# A nanobody interface with a divalent cation tolerance protein

The target was the divalent cation tolerance protein from *Cerasicoccus*.

Target sequence: MNPADPKIAIGWTTAPQREVAESIGRALVDQKLVACAQVTGPVTSIYRWQSKLCQEEEFRLILKFSANRQEAVRDALLALHPYDTPQWIVTLADSSSTDYAAWVGGG

Starting nanobody, numbered sequentially along the chain: QVQLQESGGGLVQAGGSLRLSCKASGITVSKAMMTWYRQAPGKERELVALISKGDVTETVDSVKGRFTISRDNVQNTVYLEMNNLKPEDTAVYYCNAIRNRPTDDYWGQGTQVTVSS

Predicted starting complex, target first:
């Protein structure tokens, strides 16, 4: 991808229930903040919290949006998400097809 | 020690109204995502409405415009106002609370709503 071209961003988060992940995804698509929301899972989340090893089932929500909307998407996600500190990680696509990038950016 | 107690279900004629209540103890409703789910006989449980900690509400399309979720922080209670009820709204309705990490995920016992034609 040319550095001057619009970039697709991929946002990564999890939710404790499939229905919550789906509700968040629908809301963000309806607000036209993201072009696409994908819910997959379950996943097993393994981590330490307050010195305890935790293992929980979660659901992955993957969001596709224009990188220039990144802050607005983050703010909307944080307002909808049940956790105080949810996972929110954004990666930028190195490349994409022109038609797909135009759709994400405009459509 | 967290308890969610639903009430307000019952039998109602199509077109009627009910208000479900979910009274919480051991958890503060303003500091949790509060959700109503329903499960009809022979069907999977489905989300109906939620209210986030930031007071953002979402409802599913099938009840949009008819159901409203709200909460009363003084009474530590969440409500589901159900208007223009239809036979397809017949289900057991469950209150759910999700708080933080690790995920605290709590469920009420359910309250039956039956809508007759």
């Amino acid at each position: 991808m040319n550095p001057a071209d619009p970039k697709i961003a991929i946002g990564w988060t999890t939710a404790p229930q499939r229905e919550v992940a789906e509700s968040i995804g629908r809301a963000l698509v309806d607000q036209k903040l993201v072009a696409c929301a994908q819910v997959t899972g379950p996943v097993t989340s393994i981590y330490r919290w307050q010195s305890k090893l935790c293992q929980e089932e979660e659901f992955r929500l993957i969001l596709k949006f224009s990188a220039n909307r990144q802050e607005a998407v983050r703010d909307a996600l944080l307002a909808l998400h049940p956790y105080d500190t949810p996972q929110w990680i954004v990666t930028l696509a190195d490349s994409s097809s022109t038609d797909y990038a135009a759709w994400v950016g405009g459509g | 020690q967290v308890q969610l107690q639903e009430s307000g279900g019952g039998l109602v004629q199509a077109g009627g109204s009910l208000r479900l209540s979910c009274k919480a103890s051991g958890i503060t409703v303003s500091k949790a995502m509060m959700t109503w789910y329903r499960q009809a006989p022979g069907k999977e449980r489905e989300l109906v409405a939620l209210i986030s900690k930031g007071d953002v509400t979402e409802t599913v399309d099938s009840v949009k415009g008819r159901f409203t979720i709200s909460r009363d922080n003084v009474q530590n209670t969440v409500y589901l106002e159900m208007n223009n009820l239809k036979p397809e709204d017949t289900a057991v309705y469950y209150c759910n609370a999700i708080r933080n990490r690790p995920t605290d995920d709590y469920w009420g016992q359910g309250t039956q709503v039956t809508v007759s034609s």

All structures and binding outcomes described here were predicted, and none was tested by experiment.

## CDR2 and the target helices

The first candidate changed binder glutamate 58 to tryptophan, and predicted recognition of the target was poorer. In CDR2, Glu58 had only grazed the target's helical Ser23, Ala27 and Leu80. Tryptophan yielded no reliable pose, perhaps because its ring was too large, and the starting design remained the template.

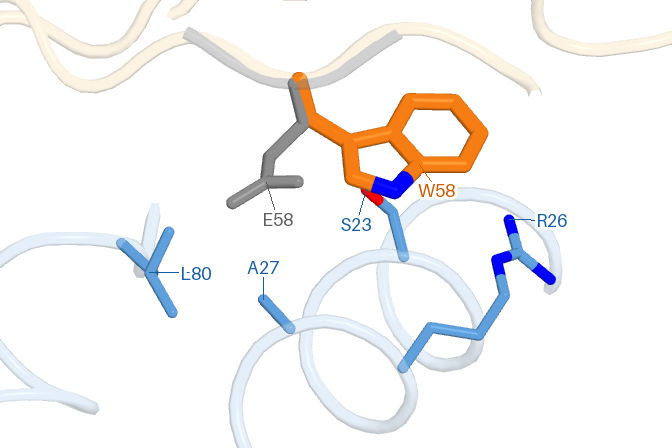
Glutamate 58 to tryptophan, overlaid on the earlier pose near target Ser23, Ala27 and Leu80, with the old side chain gray, the new one orange and target residues blue. Dashes in these pictures mark polar contacts in a single prediction; a bond that most other predictions lack is treated as absent in the text.

Per the model, changing binder glutamate 58 to leucine probably boosted affinity greatly. Leucine packed against the same three target residues that glutamate had skimmed. This largely nonpolar patch apparently suited a medium-sized aliphatic group better than a carboxylate, which is costly to strip of water. The candidate became the template.

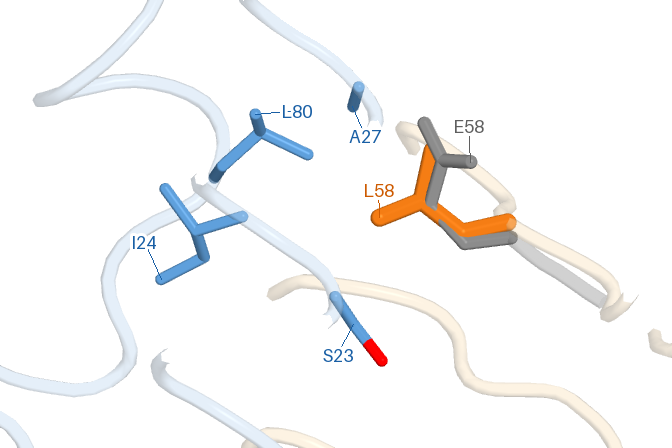
Glutamate 58 to leucine, beside target Ser23, Ala27 and Leu80.

Changing glycine 54 to alanine and valine 56 to isoleucine was predicted to enhance affinity over that template. Ala54 rested on target Ala79, which glycine had scarcely reached, while Ile56 kept valine's contacts with target Ala79 and Leu80. Either added carbon could have improved the nonpolar fit, and both changes were carried forward.

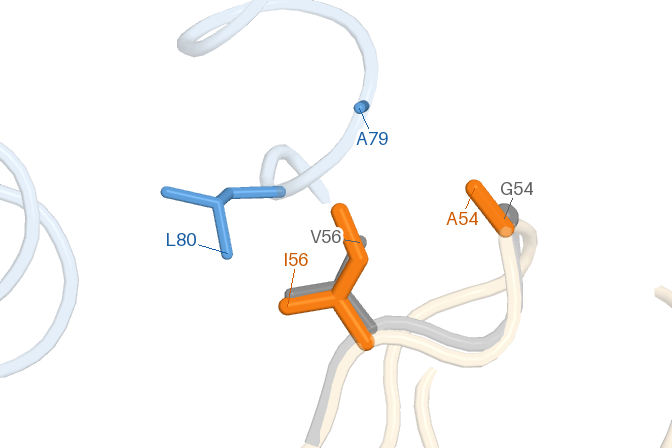
Glycine 54 to alanine and valine 56 to isoleucine, beside target Ala79 and Leu80.

With leucine 50 changed to glutamine and serine 52 to isoleucine, predicted recognition was far poorer. Leu50 had brushed target Ser23, while Ser52 had hydrogen-bonded to the backbone of target Ala79 and lain against Leu80. No credible pose emerged. Isoleucine's bulk and missing hydroxyl were plausible causes, though glutamine may have contributed.

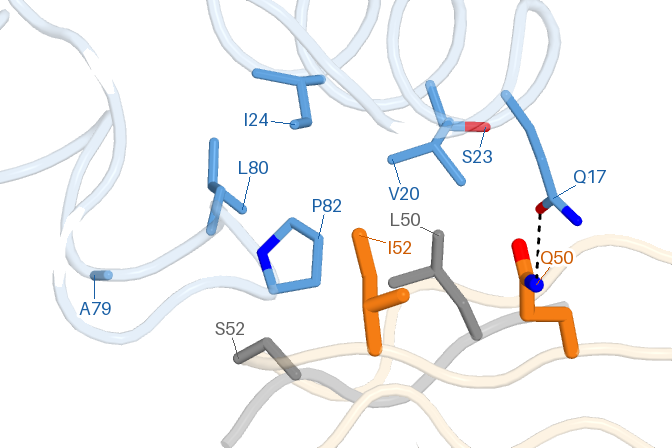
Leucine 50 to glutamine and serine 52 to isoleucine, near target Ser23, Ala79 and Leu80.

## CDR2, CDR3 and the surface around the target's Asp84 loop

Changing isoleucine 56 to asparagine and, in CDR3, asparagine 100 to serine probably lowered affinity, according to the model. Asn56 exchanged packing on target Ala79 for a backbone hydrogen bond. Ser100 kept the bond to the backbone of target Asp84 but lost the one to its side chain. Polarity on the nonpolar helix may have been costly, although neither change was isolated.

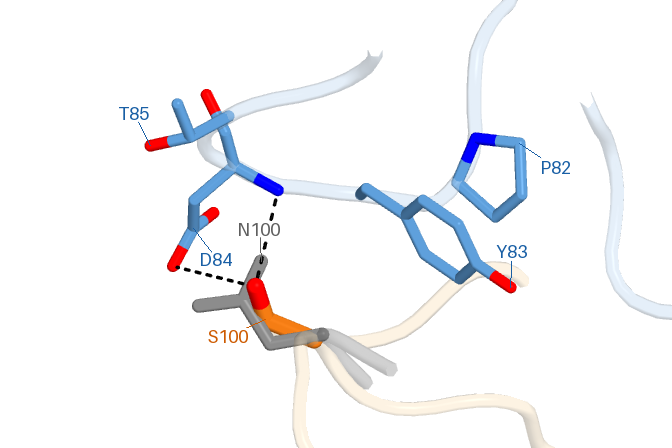
Asparagine 100 to serine, near target Pro82, Tyr83 and Asp84.

Changing only asparagine 100 to glycine was predicted to preserve affinity. The hydrogen bonds to target Asp84 disappeared, leaving faint contact with Pro82 and Tyr83. However, binder Arg101 gained a salt bridge to target Glu58, and binder Pro102 and Thr103 reached target Trp49 and Pro16, respectively. These gains may have compensated, but the template was retained.

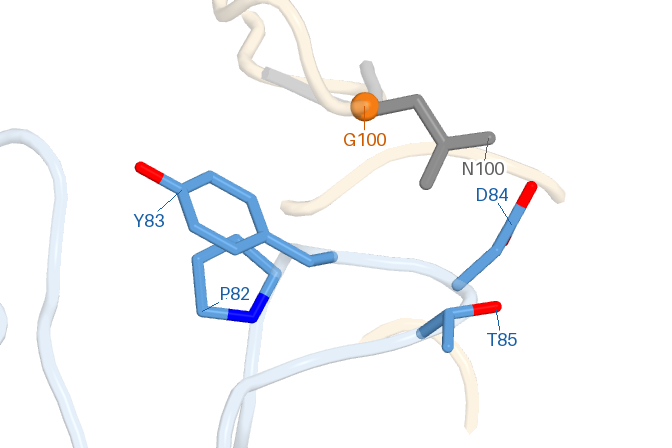
Asparagine 100 to glycine, near target Pro82, Tyr83 and Asp84.

In the arginine 99 to proline variant, predicted recognition was far poorer. Arg99 had hardly touched target Pro82 and Tyr83, so lost contacts did not explain the absence of a dependable pose. Proline restricts the backbone and lacks an amide hydrogen, and it may have distorted CDR3.

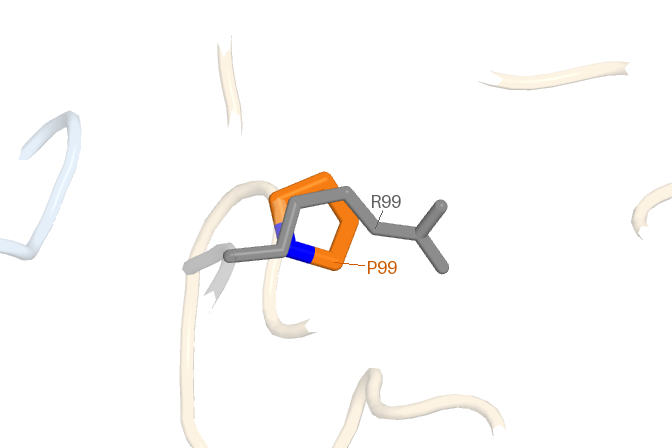
Arginine 99 to proline, with no target residue close enough to be drawn.

Per the model, changing isoleucine 56 to leucine and aspartate 105 to serine probably did not alter affinity. Leu56 covered target Ala79 and Leu80 as isoleucine had. Ser105 lost the hydrogen bond to target Gln17, while binder Leu47 and Pro102 gained contact with target Val20 and Pro16, respectively. The bond seemed dispensable in this setting, and the template stood.

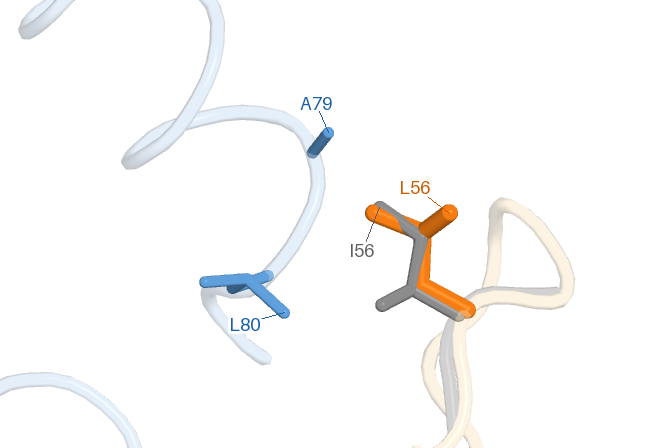
Isoleucine 56 to leucine, beside target Ala79 and Leu80.

Changing serine 52 to tyrosine and proline 102 to isoleucine was predicted to reduce affinity. Tyr52 bonded to the backbone of target Leu80 instead of Ala79 and spread over His81 and Pro82. Ile102 kept proline's contacts with target Glu56 and Glu58, added Pro16 and bonded through its backbone to Tyr83. Yet the pose shifted, pulling binder Met33 off target Val20 and binder Tyr37 off target Glu19, which may have outweighed the gains.

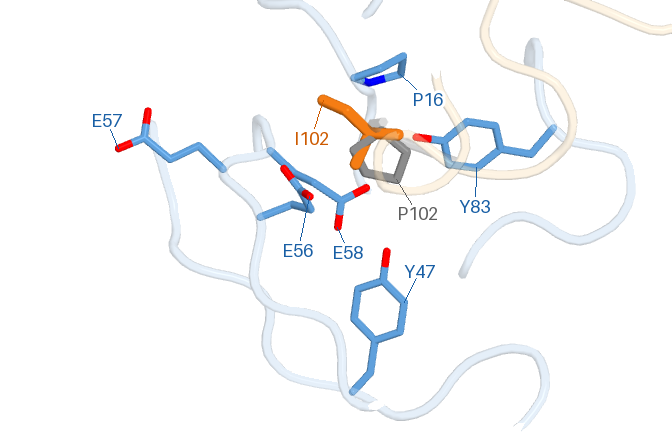
Proline 102 to isoleucine, near target Pro16, Glu56, Glu58 and Tyr83.

With lysine 53 and asparagine 100 both changed to glycine, predicted recognition was poorer. Lys53 of CDR2 had formed a salt bridge with target Asp84 and a hydrogen bond to the Pro82 backbone. Gly53 made no lasting contact, although Gly100 formed backbone bonds with both residues. Since Gly100 alone had been tolerated, losing the lysine was the likelier cause.

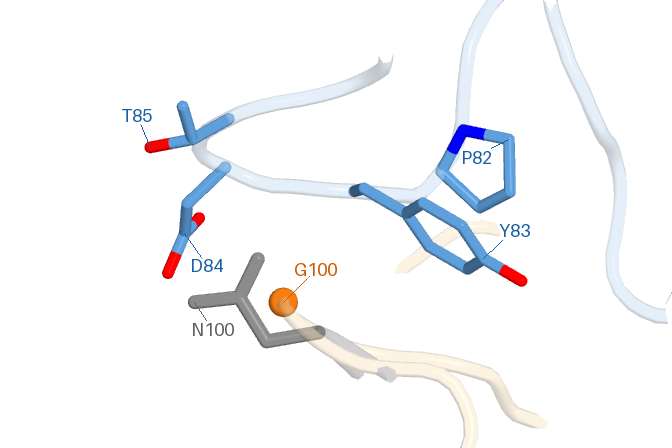
Asparagine 100 to glycine, beside target Pro82 and Asp84.

Changing lysine 53 to asparagine probably lowered affinity in the model. Asn53 preserved the hydrogen bond to target Pro82 but lost both the packing there and the Asp84 salt bridge. Despite new CDR3 contacts with target Trp49 and Glu56, a short neutral amide apparently could not replace a long cation.

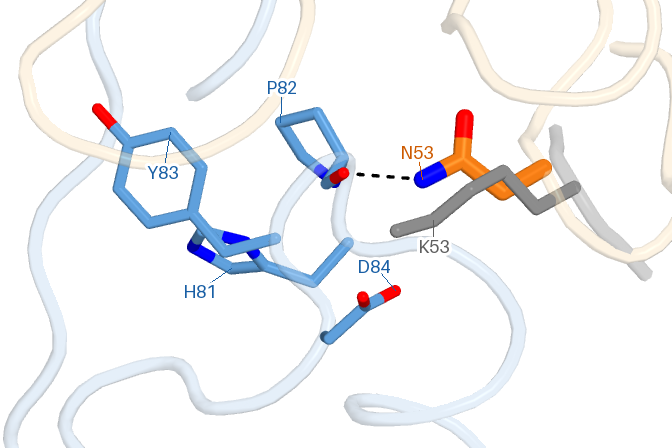
Lysine 53 to asparagine, near target Pro82 and Asp84.

Changing asparagine 100 to threonine and arginine 101 to isoleucine was predicted to reduce affinity. Thr100 touched target Asp84 without asparagine's hydrogen bonds, and Ile101 lay against target Trp49 as arginine had. Removing a positive charge near the target's acidic strand residues may have mattered, but the effects were not separated.

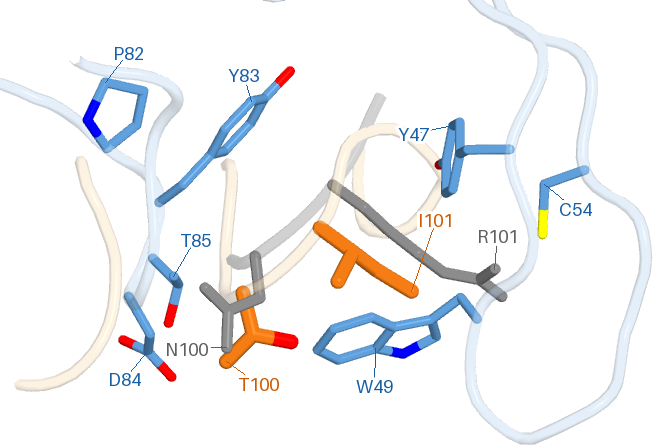
Asparagine 100 to threonine and arginine 101 to isoleucine, near target Trp49 and Asp84.

## CDR3 at the target's Gln17 and strands

In the isoleucine 98 to tryptophan variant, predicted recognition was far poorer. Ile98 had fitted against target Pro16, Gln17 and Pro82, and tryptophan lost the Pro82 contact. Binder Asn96 and Asp105 also lost their bonds to Gln17, and binder Asn100 its bond to the target Asp84 side chain. The large ring probably displaced its neighbours.

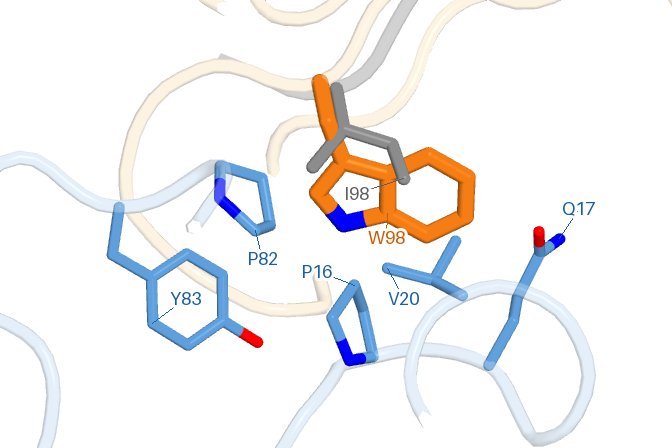
Isoleucine 98 to tryptophan, among target Pro16, Gln17 and Pro82.

Per the model, changing asparagine 96 to valine probably lowered affinity sharply. Valine could not reproduce the hydrogen bond to target Gln17 and made no steady contact. Binder Tyr37 and Leu58 also left target Glu19 and Leu80, respectively, suggesting that the amide helped to seat the whole nanobody.

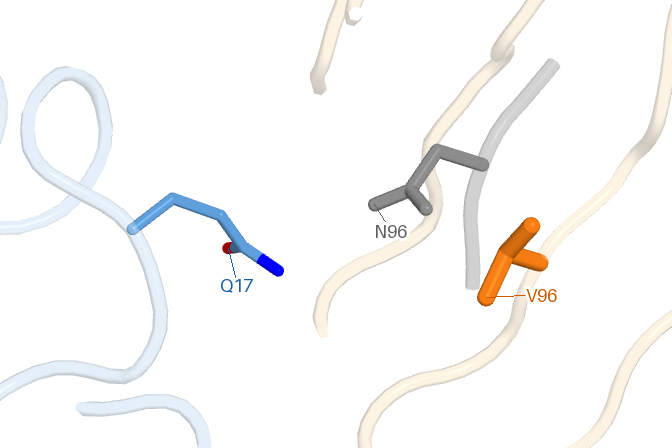
Asparagine 96 to valine, near target Gln17.

Changing asparagine 100 to isoleucine and threonine 103 to tyrosine was predicted to reduce affinity. Ile100 gave up the bonds to target Asp84. Tyr103 extended threonine's contact with target Glu56 to Tyr47 and Tyr83, and binder Arg101 bonded to Tyr47. A nonpolar group beside Asp84 may have been unfavorable, but the contacts did not settle the cause.

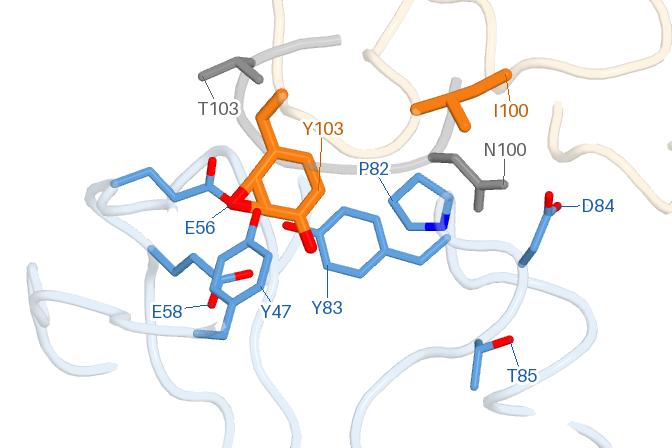
Asparagine 100 to isoleucine and threonine 103 to tyrosine, near target Tyr47, Glu56, Tyr83 and Asp84.

## The helical and strand faces of the site

In the serine 52 to methionine variant, predicted recognition was far poorer, and no trustworthy pose was found. Methionine could not supply serine's hydroxyl to the backbone of target Ala79 and needed more room beside Leu80. This single change suggested a tight, polar requirement, consistent with the isoleucine and tyrosine candidates.

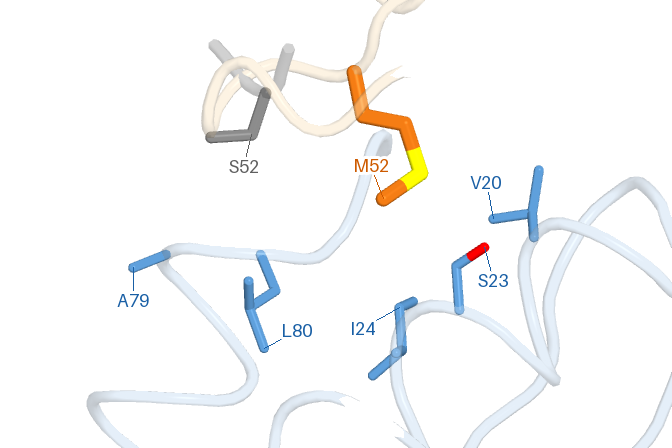
Serine 52 to methionine, near target Ala79 and Leu80.

According to the model, changing proline 102 to arginine and aspartate 104 to glycine probably boosted affinity. Whereas proline had lain against target Glu56, Glu58 and Tyr83, Arg102 hydrogen-bonded to target Tyr47 and packed against Tyr47 and Trp49. Binder Arg101 gained a salt bridge to target Glu58, although binder Lys53 stopped packing against target Pro82. Neither residue at position 104 held a contact, but both changes made CDR3 more positive, plausibly suiting the acidic strands. The pair entered the template together.

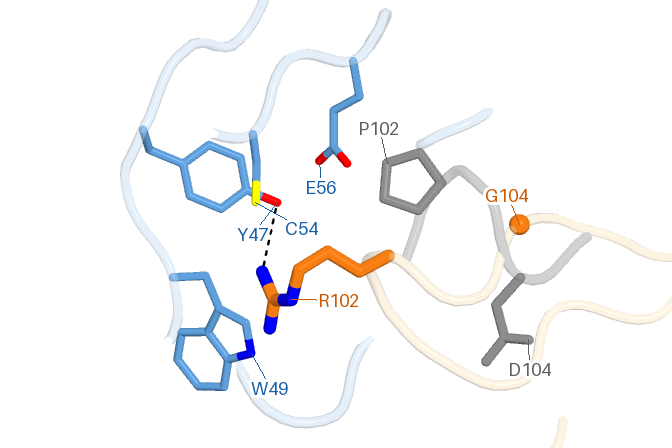
Proline 102 to arginine and aspartate 104 to glycine, with the old binder overlaid on the new pose near target Tyr47, Trp49 and Glu56.

Changing lysine 53 to arginine and isoleucine 56 to tryptophan was predicted to reduce affinity severely. Arg53 kept the salt bridge to target Asp84 but bonded to the backbone at Leu78, His81 and Tyr83 instead of Pro82. Trp56 moved from target Ala79 to Ala27 while still touching Leu80, and binder Leu58 lost both Ala27 and Leu80. Crowding by tryptophan was a plausible cause, though arginine was not tested alone.

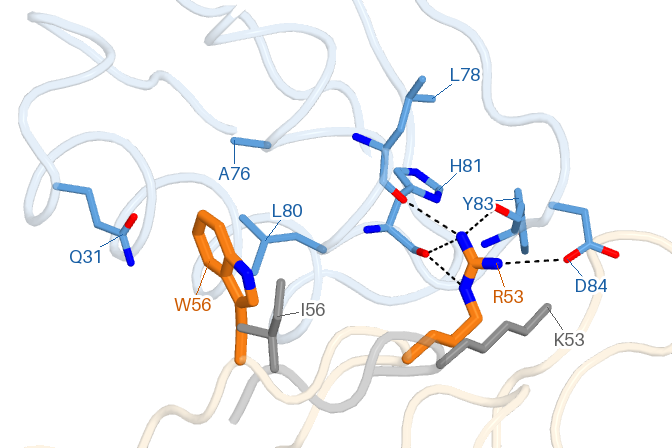
Lysine 53 to arginine and isoleucine 56 to tryptophan, near target Leu78, Leu80, His81 and Asp84.

With serine 52 changed to tyrosine and aspartate 105 to serine, predicted recognition was poorer. Tyr52 again bonded to the backbone of target Leu80 rather than Ala79, and Ser105 lost target Gln17. The pose shifted, breaking the bonds from binder Lys53 to target Pro82 and Asp84. Both Tyr52 candidates had shifted, whereas Ser105 had been tolerated in another pair, so the tyrosine was probably responsible.

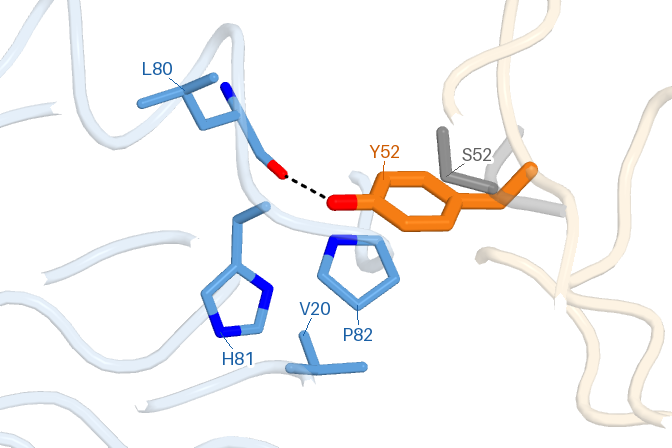
Serine 52 to tyrosine, with the old binder overlaid on the new pose near target Leu80, His81 and Pro82.

## What the target wants from a binder

The best design carried Ala54, Ile56, Leu58, Arg102 and Gly104. Its modelled interface was confident, and it was predicted to bind far better than the starting nanobody.

Final sequence: QVQLQESGGGLVQAGGSLRLSCKASGITVSKAMMTWYRQAPGKERELVALISKADITLTVDSVKGRFTISRDNVQNTVYLEMNNLKPEDTAVYYCNAIRNRRTGDYWGQGTQVTVSS

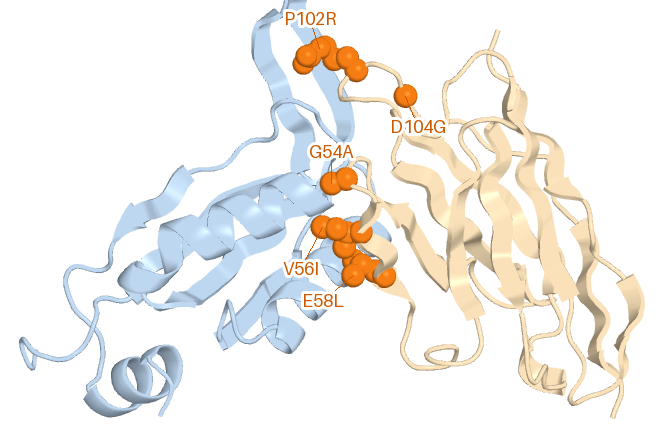
The final complex, with the target pale blue, the binder pale orange and side chains that differ from the start as orange spheres.

Against the target helices, the predictions favored modest aliphatic side chains. Binder Leu58, over target Ser23, Ala27 and Leu80, gave the clearest gain, supported by alanine at 54 and isoleucine or leucine at 56. Binder Met33, Tyr37 and Leu47, never varied, covered target Val20 and Glu19.

At the target loops, the predictions favored keeping binder Asn96 bonded to Gln17, binder Ile98 between Pro16 and Pro82, and binder Lys53 paired with Asp84. Small, polar Ser52 held the neighbouring backbone of target Ala79. The side-chain bonds of binder Asn100 and Asp105 appeared more negotiable. At the strands, a cationic CDR3 was favored, with binder Arg101 bridging to target Glu56 and Glu58 and binder Arg102 lying against target Tyr47 and Trp49.

The predictions argued against larger residues at binder position 52, tryptophan at 58 or 98 and probably 56, proline at 99, and loss of the Lys53 charge or the Asn96 amide. Added bulk tended to fare poorly when it displaced established contacts.